Engineer: The target is a bacterial nucleotidyltransferase domain-containing protein.

Target sequence: MNIAKSKIKRRKSSVFRYKVIRKIRERISEYRPDKVYLFGSYARGEADELSDIDLVVIKETGEAFFDRIRHILKILDLNRAVDVLVYTPLEFQEMLQRENAFAEMILEEGILIYGR

Starting nanobody, numbered sequentially along the chain: QVQLVESGGGSVQAGGSLRLSCAASGVDGQFQYMGWFRQAPGKQREFVAAIHLRYGFPYYADSVKGRFTITRDNAKNTMYLQMDSLKPEDTAVYYCNAIEIGPEGEMEDYWGQGTQVTVSS

Modelled complex:
């Protein structure tokens, strides 16, 4: 295997070694999102025990913006800080079509931890 | 003690502009989000706009997209809402809201006292 490919694969797959990431994946299934991306320090391989967990959740929903966040935080029920944003598929697609820097960063640096 | 103080409300004619400010004080933690809600008499409080404080990305209700712009100044712990092309249906009390996610995952809402915006036709 090429060294560059091995480093990329190892970095992305290594996030599932974190117990908290596996717990998130298991619990978020109750919400039935389309996709969940991990980003920030966990995705970059720079996380420690004090690092925030940064998530983007793609889910078709009619809930208001902050109610989506409240809903996810209840489902996750973690004993630590989680920074989460919830977009519908249409909202995220529109951000990408407008070349929104955040949405582009999620596709470039984010690790898909749930969904296809 | 966390306090959120809105300012910048007032009366304008349709088509006019106002700029709201929300200053946060007494913050020992960090807010993940700040936003604006509004409530017209006899109506439910409704979402207007939000901004993620760390990454600065805004989100808007459909009714205000293209007319309102939310921004932040983290150095001053202040959030702004620039309201352009105002319509009579924008008349409401506007509330600043902030959300803090604590170190144990606890979610805390904070609300300001509100500032009146009146748009006459």
């Amino acid at each position: 295997m090429n060294i560059a490919k091995s480093k990329i694969k190892r970095r992305k797959s290594s996030v599932f070694r974190y117990k908290v990431i596996r717990k998130i994946r298991e619990r978020i299934s109750e919400y039935r999102p389309d996709k969940v991306y991990l980003f920030g320090s966990y995705a970059r391989g720079e996380a420690d025990e004090l690092s925030d967990i940064d998530l983007v959740v793609i889910k078709e929903t009619g809930e208001a913006f902050f109610d989506r966040i409240r809903h996810i935080l209840k489902i996750l029920d973690l004993n630590r800080a989680v920074d989460v944003l919830v977009y519908t598929p249409l909202e995220f697609q529109e951000m990408l079509q407008r070349e929104n820097a955040f949405a582009e960063m999620i596709l470039e640096e984010g690790i898909l931890i749930y969904g296809r | 003690q966390v306090q959120l103080v809105e300012s910048g409300g007032g009366s304008v004619q349709a088509g006019g502009s106002l700029r709201l400010s929300c200053a946060a004080s007494g913050v020992d933690g960090q807010f993940q989000y700040m936003g604006w809600f509004r409530q017209a008499p006899g109506k439910q409080r409704e979402f207007v706009a939000a901004i993620h404080l760390r990454y600065g990305f805004p989100y808007y209700a459909d009714s205000v997209k293209g007319r309102f712009t939310i921004t932040r100044d983290n150095a001053k712990n202040t959030m702004y809402l620039q309201m352009d092309s105002l319509k009579p249906e924008d008349t409401a009390v506007y509330y600043c809201n902030a959300i803090e996610i604590g170190p144990e995952g606890e979610m805390e809402d904070y609300w300001g006292q509100g500032t009146q915006v009146t748009v006459s036709s």

Analyst: All structures and effects here come from comparing computed predictions, not from measurements.

Engineer: Does the Tyr55Val mutant, altered in the binder's CDR2 loop, bind more tightly than the starting design?

Analyst: No, it is predicted to bind about as tightly. Tyr55 rests against the target's Phe39 and Phe102, and the smaller valine still reaches both, which suggests that this nonpolar contact does not need an aromatic ring. The starting design remains the running best.

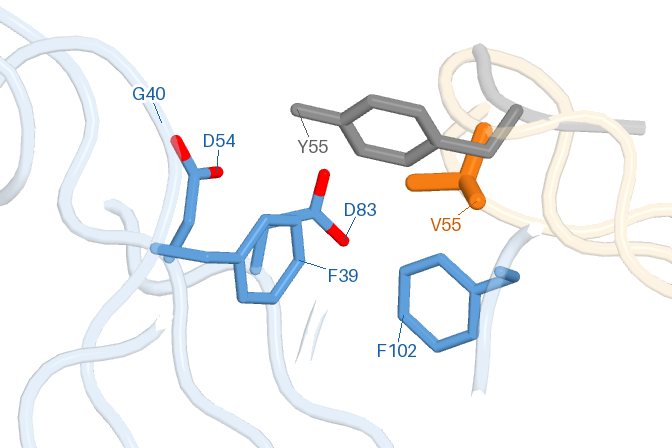
Tyr55Val, with the old side chain in gray, the new one in orange and target residues, including Phe39 and Phe102, in blue. The close-ups each come from a single predicted structure, whose polar contacts are dashed; only those that persist from model to model count as bonds in the text.

Engineer: Suppose Arg54Ser goes into CDR2 and Glu104Arg into CDR3. What happens to binding?

Analyst: Predicted binding stays put. Arg54 forms a salt bridge with the target's Asp54, whereas serine finds no lasting partner. Glu104 only grazes the target's Leu78, Asn79 and Arg80, while arginine settles against Asn79. Either both changes matter little or they offset each other, and neither is kept.

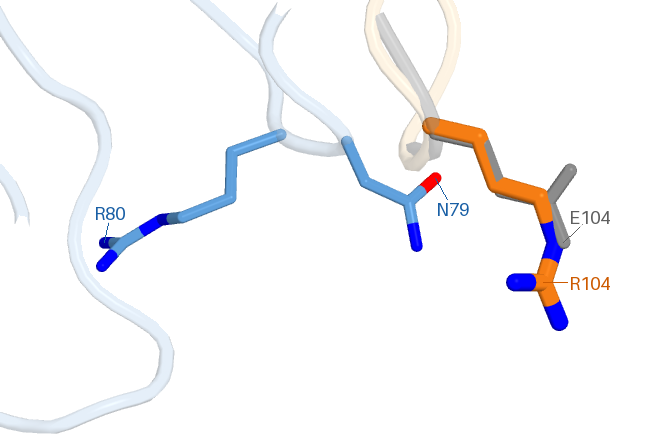
Glu104Arg beside the target's Asn79 and Arg80.

Engineer: Is binding preserved in the mutant with Gln30Arg and Gln32Asn, both in CDR1?

Analyst: Preserved and improved, according to the prediction. The contacts do not explain why. Position 30 has no stable contact with either side chain, and position 32 just brushes the target's Asp83 before and after. Neither replacement can be credited alone, and both carry forward in the new running best.

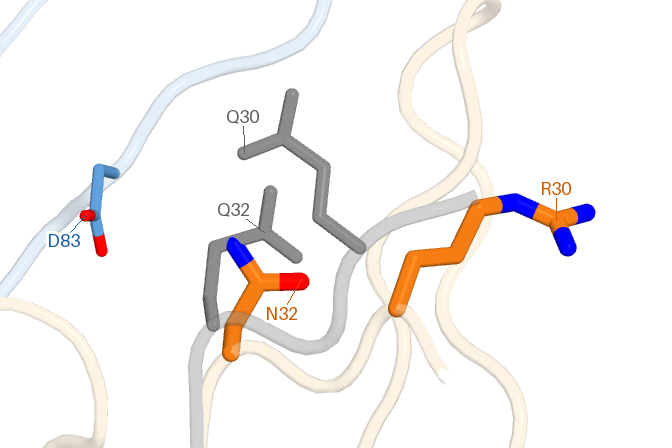
Gln30Arg and Gln32Asn, shown with the target's Asp83.

Engineer: How does Phe57Pro, in CDR2, affect affinity for the target?

Analyst: Predicted affinity increases by a large margin. Phe57 lies against the target's Asn100, Ala101 and Phe102, while proline meets Met95 and Asn100. Proline is compact and restricts the backbone, so it may hold the loop in a shape that fits better. The gain comes even though the binder's Arg54 loses its salt bridge to the target's Asp54. This mutant becomes the running best.

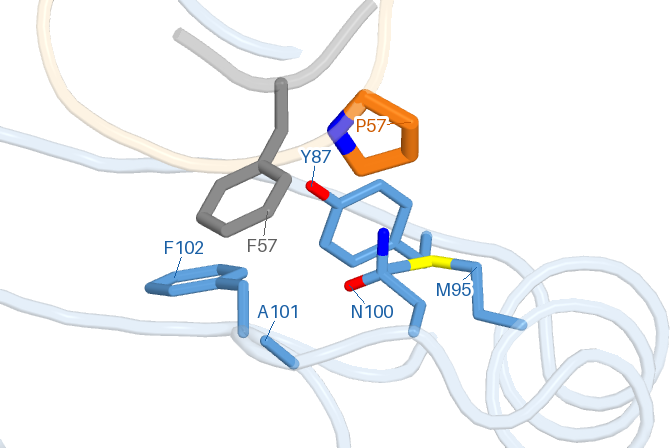
Phe57Pro among the target's Tyr87, Met95, Asn100, Ala101 and Phe102.

Engineer: Is the mutant with Tyr55Phe and Glu104Ser a stronger binder?

Analyst: No, it is expected to bind about as well. Phenylalanine keeps the contacts with the target's Phe39 and Phe102 and adds one with Asp54, so the tyrosine hydroxyl seems dispensable. Ser104 only skims the target's Asn79 and Arg80. The running best is unchanged.

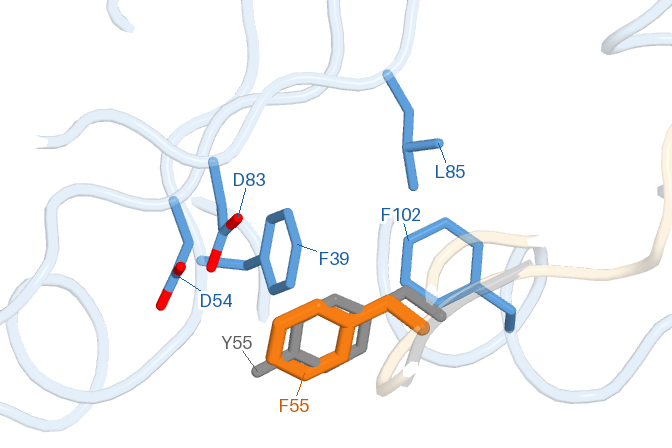
Tyr55Phe with target residues including Phe39, Asp54 and Phe102.

Engineer: Does Glu104Gln leave affinity intact?

Analyst: Yes, modelled affinity is intact. Glutamine removes the negative charge at a similar size and stays at the fringe of the target's Asn79 and Arg80. The glutamate apparently gains little from having that arginine nearby. The replacement is not kept.

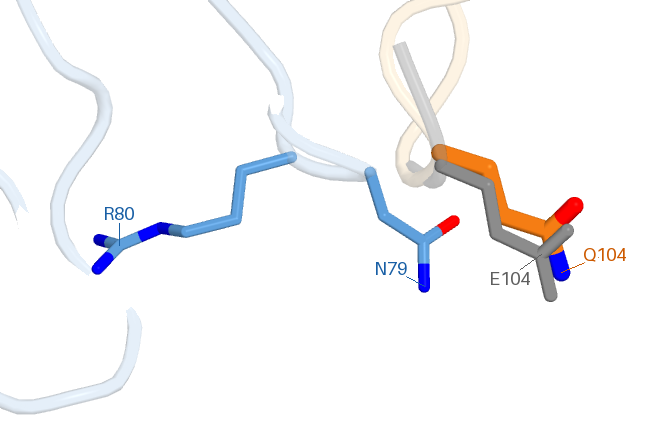
Glu104Gln near the target's Asn79 and Arg80.

Engineer: Does the Asn97Gln mutant, altered at the start of CDR3, bind more tightly than the running best?

Analyst: No, just as tightly in the prediction. Asparagine hardly reaches the target's Phe66, and glutamine, one carbon longer, makes fuller contact. A polar amide may simply gain little from lying against an aromatic ring. Asn97 stays.

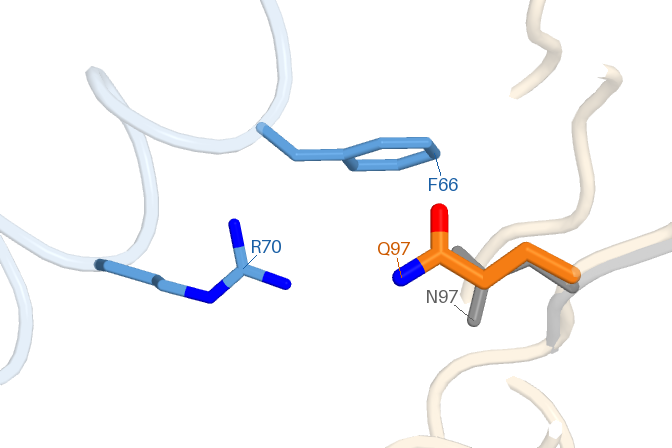
Asn97Gln with the target's Phe66 and Arg70.

Engineer: What happens to binding if Tyr33Trp is introduced in CDR1?

Analyst: Computed binding holds level. Tyr33 contacts the target's Phe66 and Ile69 and hydrogen-bonds to the backbone of Val84. Tryptophan gives up that bond but adds the target's Phe65 and Leu85, while the binder's His52 loses touch with Leu85. The gains and losses plausibly cancel, and the running best stands.

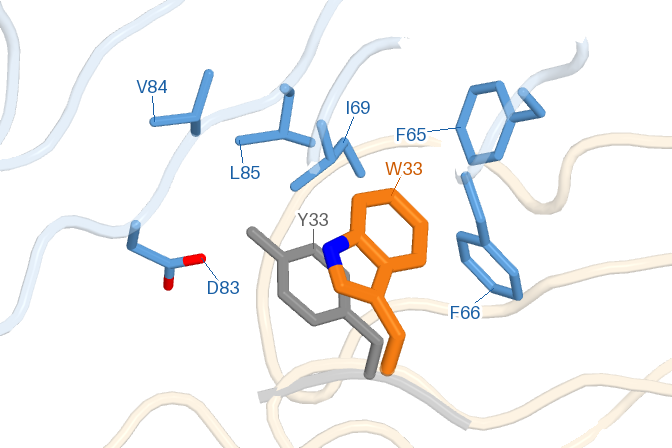
Tyr33Trp among the target's Phe65, Phe66, Ile69, Val84 and Leu85.

Engineer: Is binding preserved when Tyr33Phe is combined with Ala50Met in CDR2?

Analyst: No, it is predicted to be reduced. Phe33 loses the hydrogen bond to the target's Val84, keeps Phe66 and Ile69, and adds Leu85. Met50 touches the target's Phe65 and Phe66, as alanine does. Elsewhere, the binder's Ile101 gains the target's Val82, but the binder's framework residue Phe47 loses the target's Phe65. Methionine may crowd a space that suits alanine, though this pair cannot establish that. The mutant is dropped.

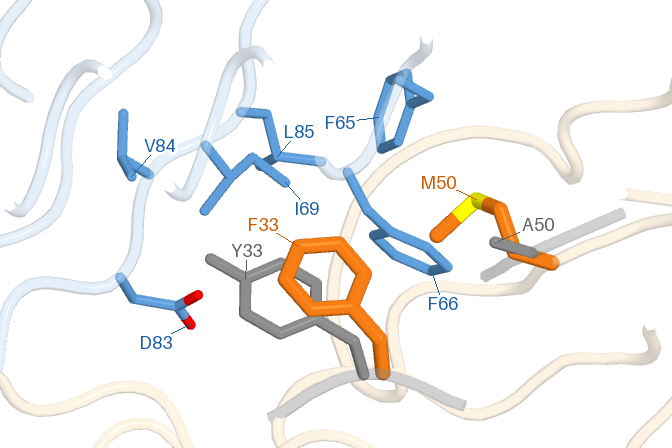
Tyr33Phe and Ala50Met with target residues including Phe65, Phe66 and Leu85.

Engineer: What is the effect of Glu104Met on affinity?

Analyst: There is no discernible effect on predicted affinity. Methionine leans on the target's Asn79, which glutamate scarcely reaches, but that polar loop residue probably offers little to a hydrophobic side chain. Glu104 stays.

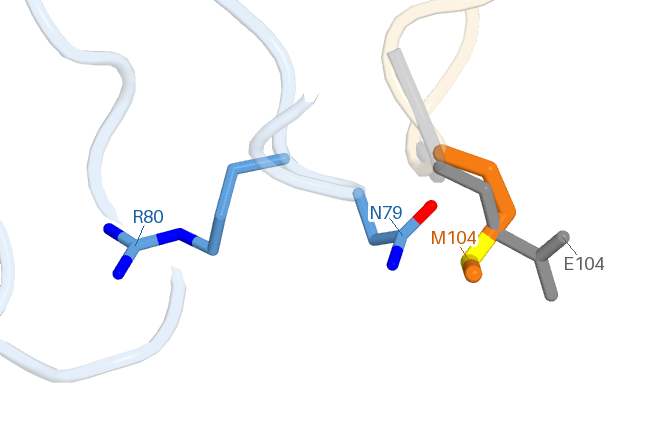
Glu104Met next to the target's Asn79 and Arg80.

Engineer: Do Pro103Ser and Glu104Ser, neighbors in CDR3, make a stronger binder?

Analyst: No, the mutant is modelled as binding about equally well. Position 103 hydrogen-bonds to the target's Ala81 through the two backbones, which serine can do as well as proline. Ser104 remains at the margin of the target's Leu78, Asn79 and Arg80. Neither replacement carries forward.

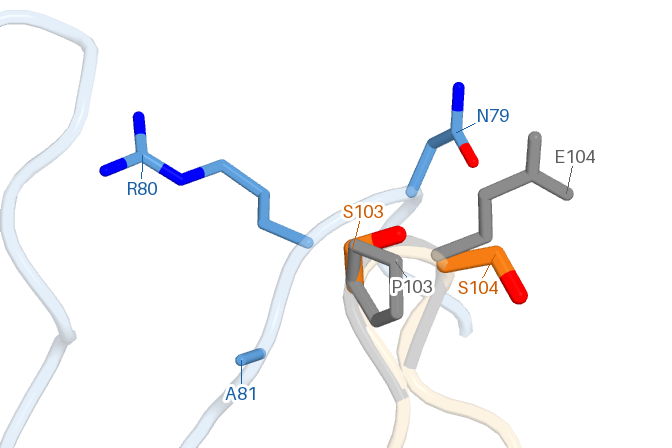
Pro103Ser and Glu104Ser along the target's Asn79, Arg80 and Ala81.

Engineer: Does Tyr33Phe, paired with Asp109Glu in CDR3, leave affinity as it is?

Analyst: No, predicted affinity actually increases. Phe33 gives up the hydrogen bond to the target's Val84 and now contacts Phe65 and Leu85 as well as Phe66 and Ile69, a hydrophobic patch that should suit a ring without a hydroxyl. Glu109 keeps aspartate's salt bridge to the target's Arg70 on a longer side chain, and the binder's Ile101 gains the target's Val82.

Both replacements enter the running best, and the credit cannot be divided between them. Since Tyr33Phe appears here too, Ala50Met looks the likelier cause of the earlier decline.

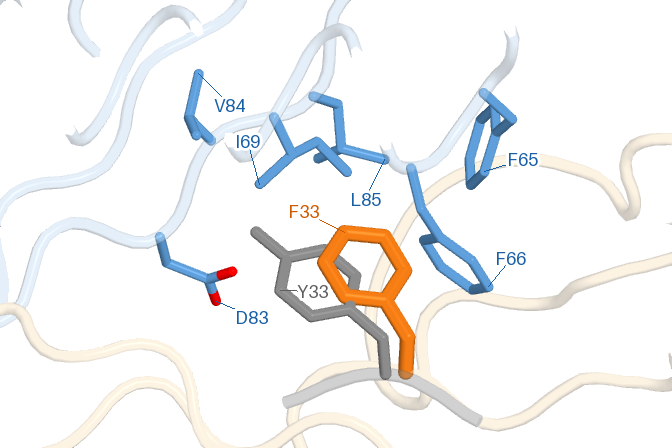
Tyr33Phe amid the target's Phe65, Phe66, Ile69, Val84 and Leu85.

Engineer: With Glu104Arg alone, does the mutant bind more tightly than the running best?

Analyst: No, it is expected to bind just as tightly. Arginine lies against the target's Asn79 and hydrogen-bonds to it, where glutamate makes only glancing contact. The new bond may do little more than replace bonds to water. The replacement is not adopted.

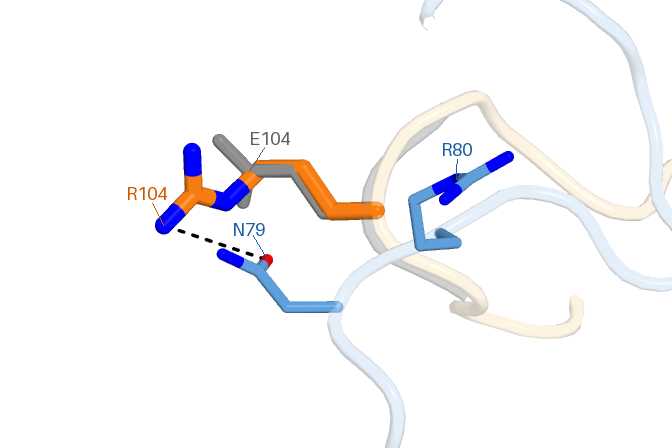
Glu104Arg, shown with the target's Asn79 and Arg80.

Engineer: Say Glu104Ser and Gly105Ser both go into CDR3. What happens to binding?

Analyst: It stays put in the prediction. Ser104 is as peripheral as glutamate. Ser105 keeps glycine's main-chain hydrogen bond with the target's Arg80 and adds a bond to that same backbone. The binder's Pro103 also bonds to Arg80, and its Phe47 gains the target's Phe66, while its Tyr55 loses the target's Leu85. These shifts seem to bring no net benefit, and the running best stands.

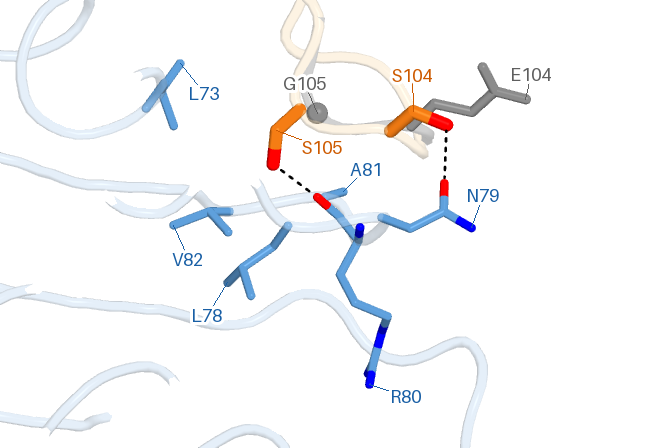
Glu104Ser and Gly105Ser with the target's Leu73 and the stretch from Leu78 to Val82.

Engineer: Is binding preserved in the mutant with Phe33Val and Asn97Met?

Analyst: No, computed binding is reduced. Valine still touches the target's Phe65 and Phe66 but falls short of Ile69 and Leu85. The binder's Tyr55 and Ile101 also lose the target's Leu85 and Val82, respectively. Met97 meets the target's Phe66 more fully than asparagine does, and the binder's Phe47 reaches it too. A poorly filled patch around position 33 is the likely explanation, although neither replacement is tested alone. Both are dropped.

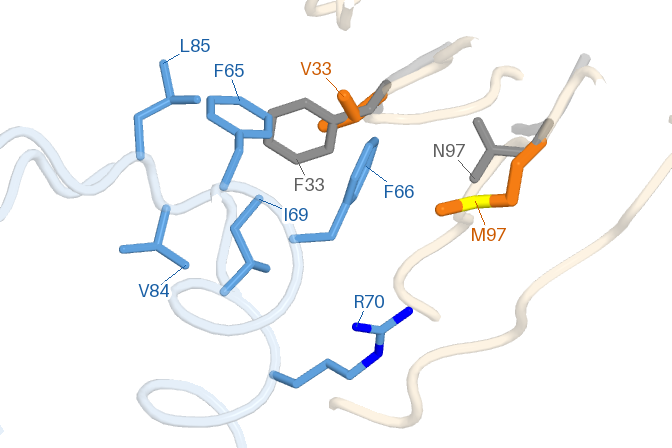
Phe33Val and Asn97Met with target residues including Phe65, Phe66, Ile69 and Leu85.

Engineer: What effect does Gly105Ser have on affinity by itself?

Analyst: None is discernible in the prediction. Serine again keeps the main-chain bond to the target's Arg80 and adds another to its backbone. The binder's Pro103 again bonds to Arg80, and its Tyr55 loses the target's Leu85, so those shifts do not require Glu104Ser. Gly105 stays.

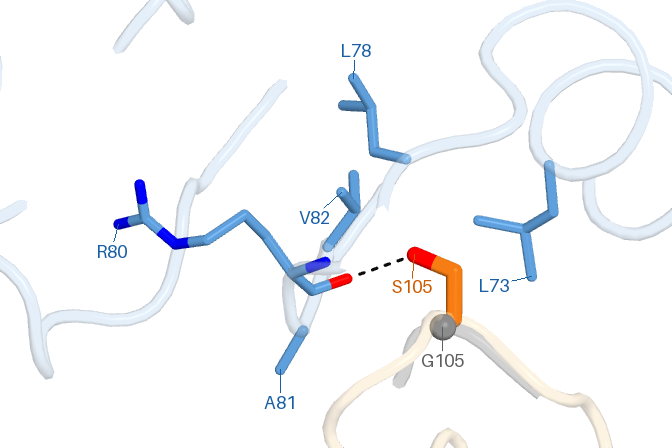
Gly105Ser near the target's Leu73, Leu78, Arg80, Ala81 and Val82.

Engineer: Which design is best overall?

Analyst: The one carrying Gln30Arg, Gln32Asn, Tyr33Phe, Phe57Pro and Asp109Glu. It is predicted to bind far better than the starting nanobody, and its interface is modelled with confidence.

Final sequence: QVQLVESGGGSVQAGGSLRLSCAASGVDGRFNFMGWFRQAPGKQREFVAAIHLRYGPPYYADSVKGRFTITRDNAKNTMYLQMDSLKPEDTAVYYCNAIEIGPEGEMEEYWGQGTQVTVSS

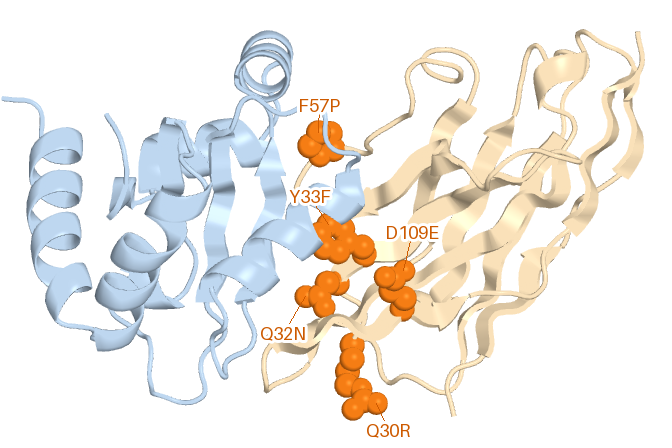
The whole final complex, with the target in pale blue, the binder in pale orange and the side chains that differ from the start as orange spheres.

Engineer: What does this target want from a binder?

Analyst: The predictions favor hydrophobic cover for the target's helical Phe65, Phe66, Ile69 and Leu73 and its strand residues Val82 and Leu85. The binder supplies this through Phe33, Phe37, Phe47, Ala50, Tyr59, Ile99, Ile101 and Met107. An aromatic ring is favored at position 33. The clearest single gain is proline at 57, facing the target's Met95 and Asn100, while binder position 55 accepts tyrosine, phenylalanine or valine.

Polar contacts surround that core. In the final model, the binder's Asn32 and His52 hydrogen-bond to the target's Asp83, and its Tyr59 to the target's Arg68 and Glu91. An acidic side chain at 109 pairs with the target's Arg70, and the backbone at binder positions 103 and 105 bonds to the target's Ala81 and Arg80. In the binder, Arg30 with Asn32, and Phe33 with Glu109, are supported only as pairs.

The predictions argue against a small side chain at 33 or a bulky one at 50, though each warning rests on a double replacement. They also give little reason to pursue extra contacts at 97, 104 or 105, where closer packing or added hydrogen bonds bring no gain in predicted binding.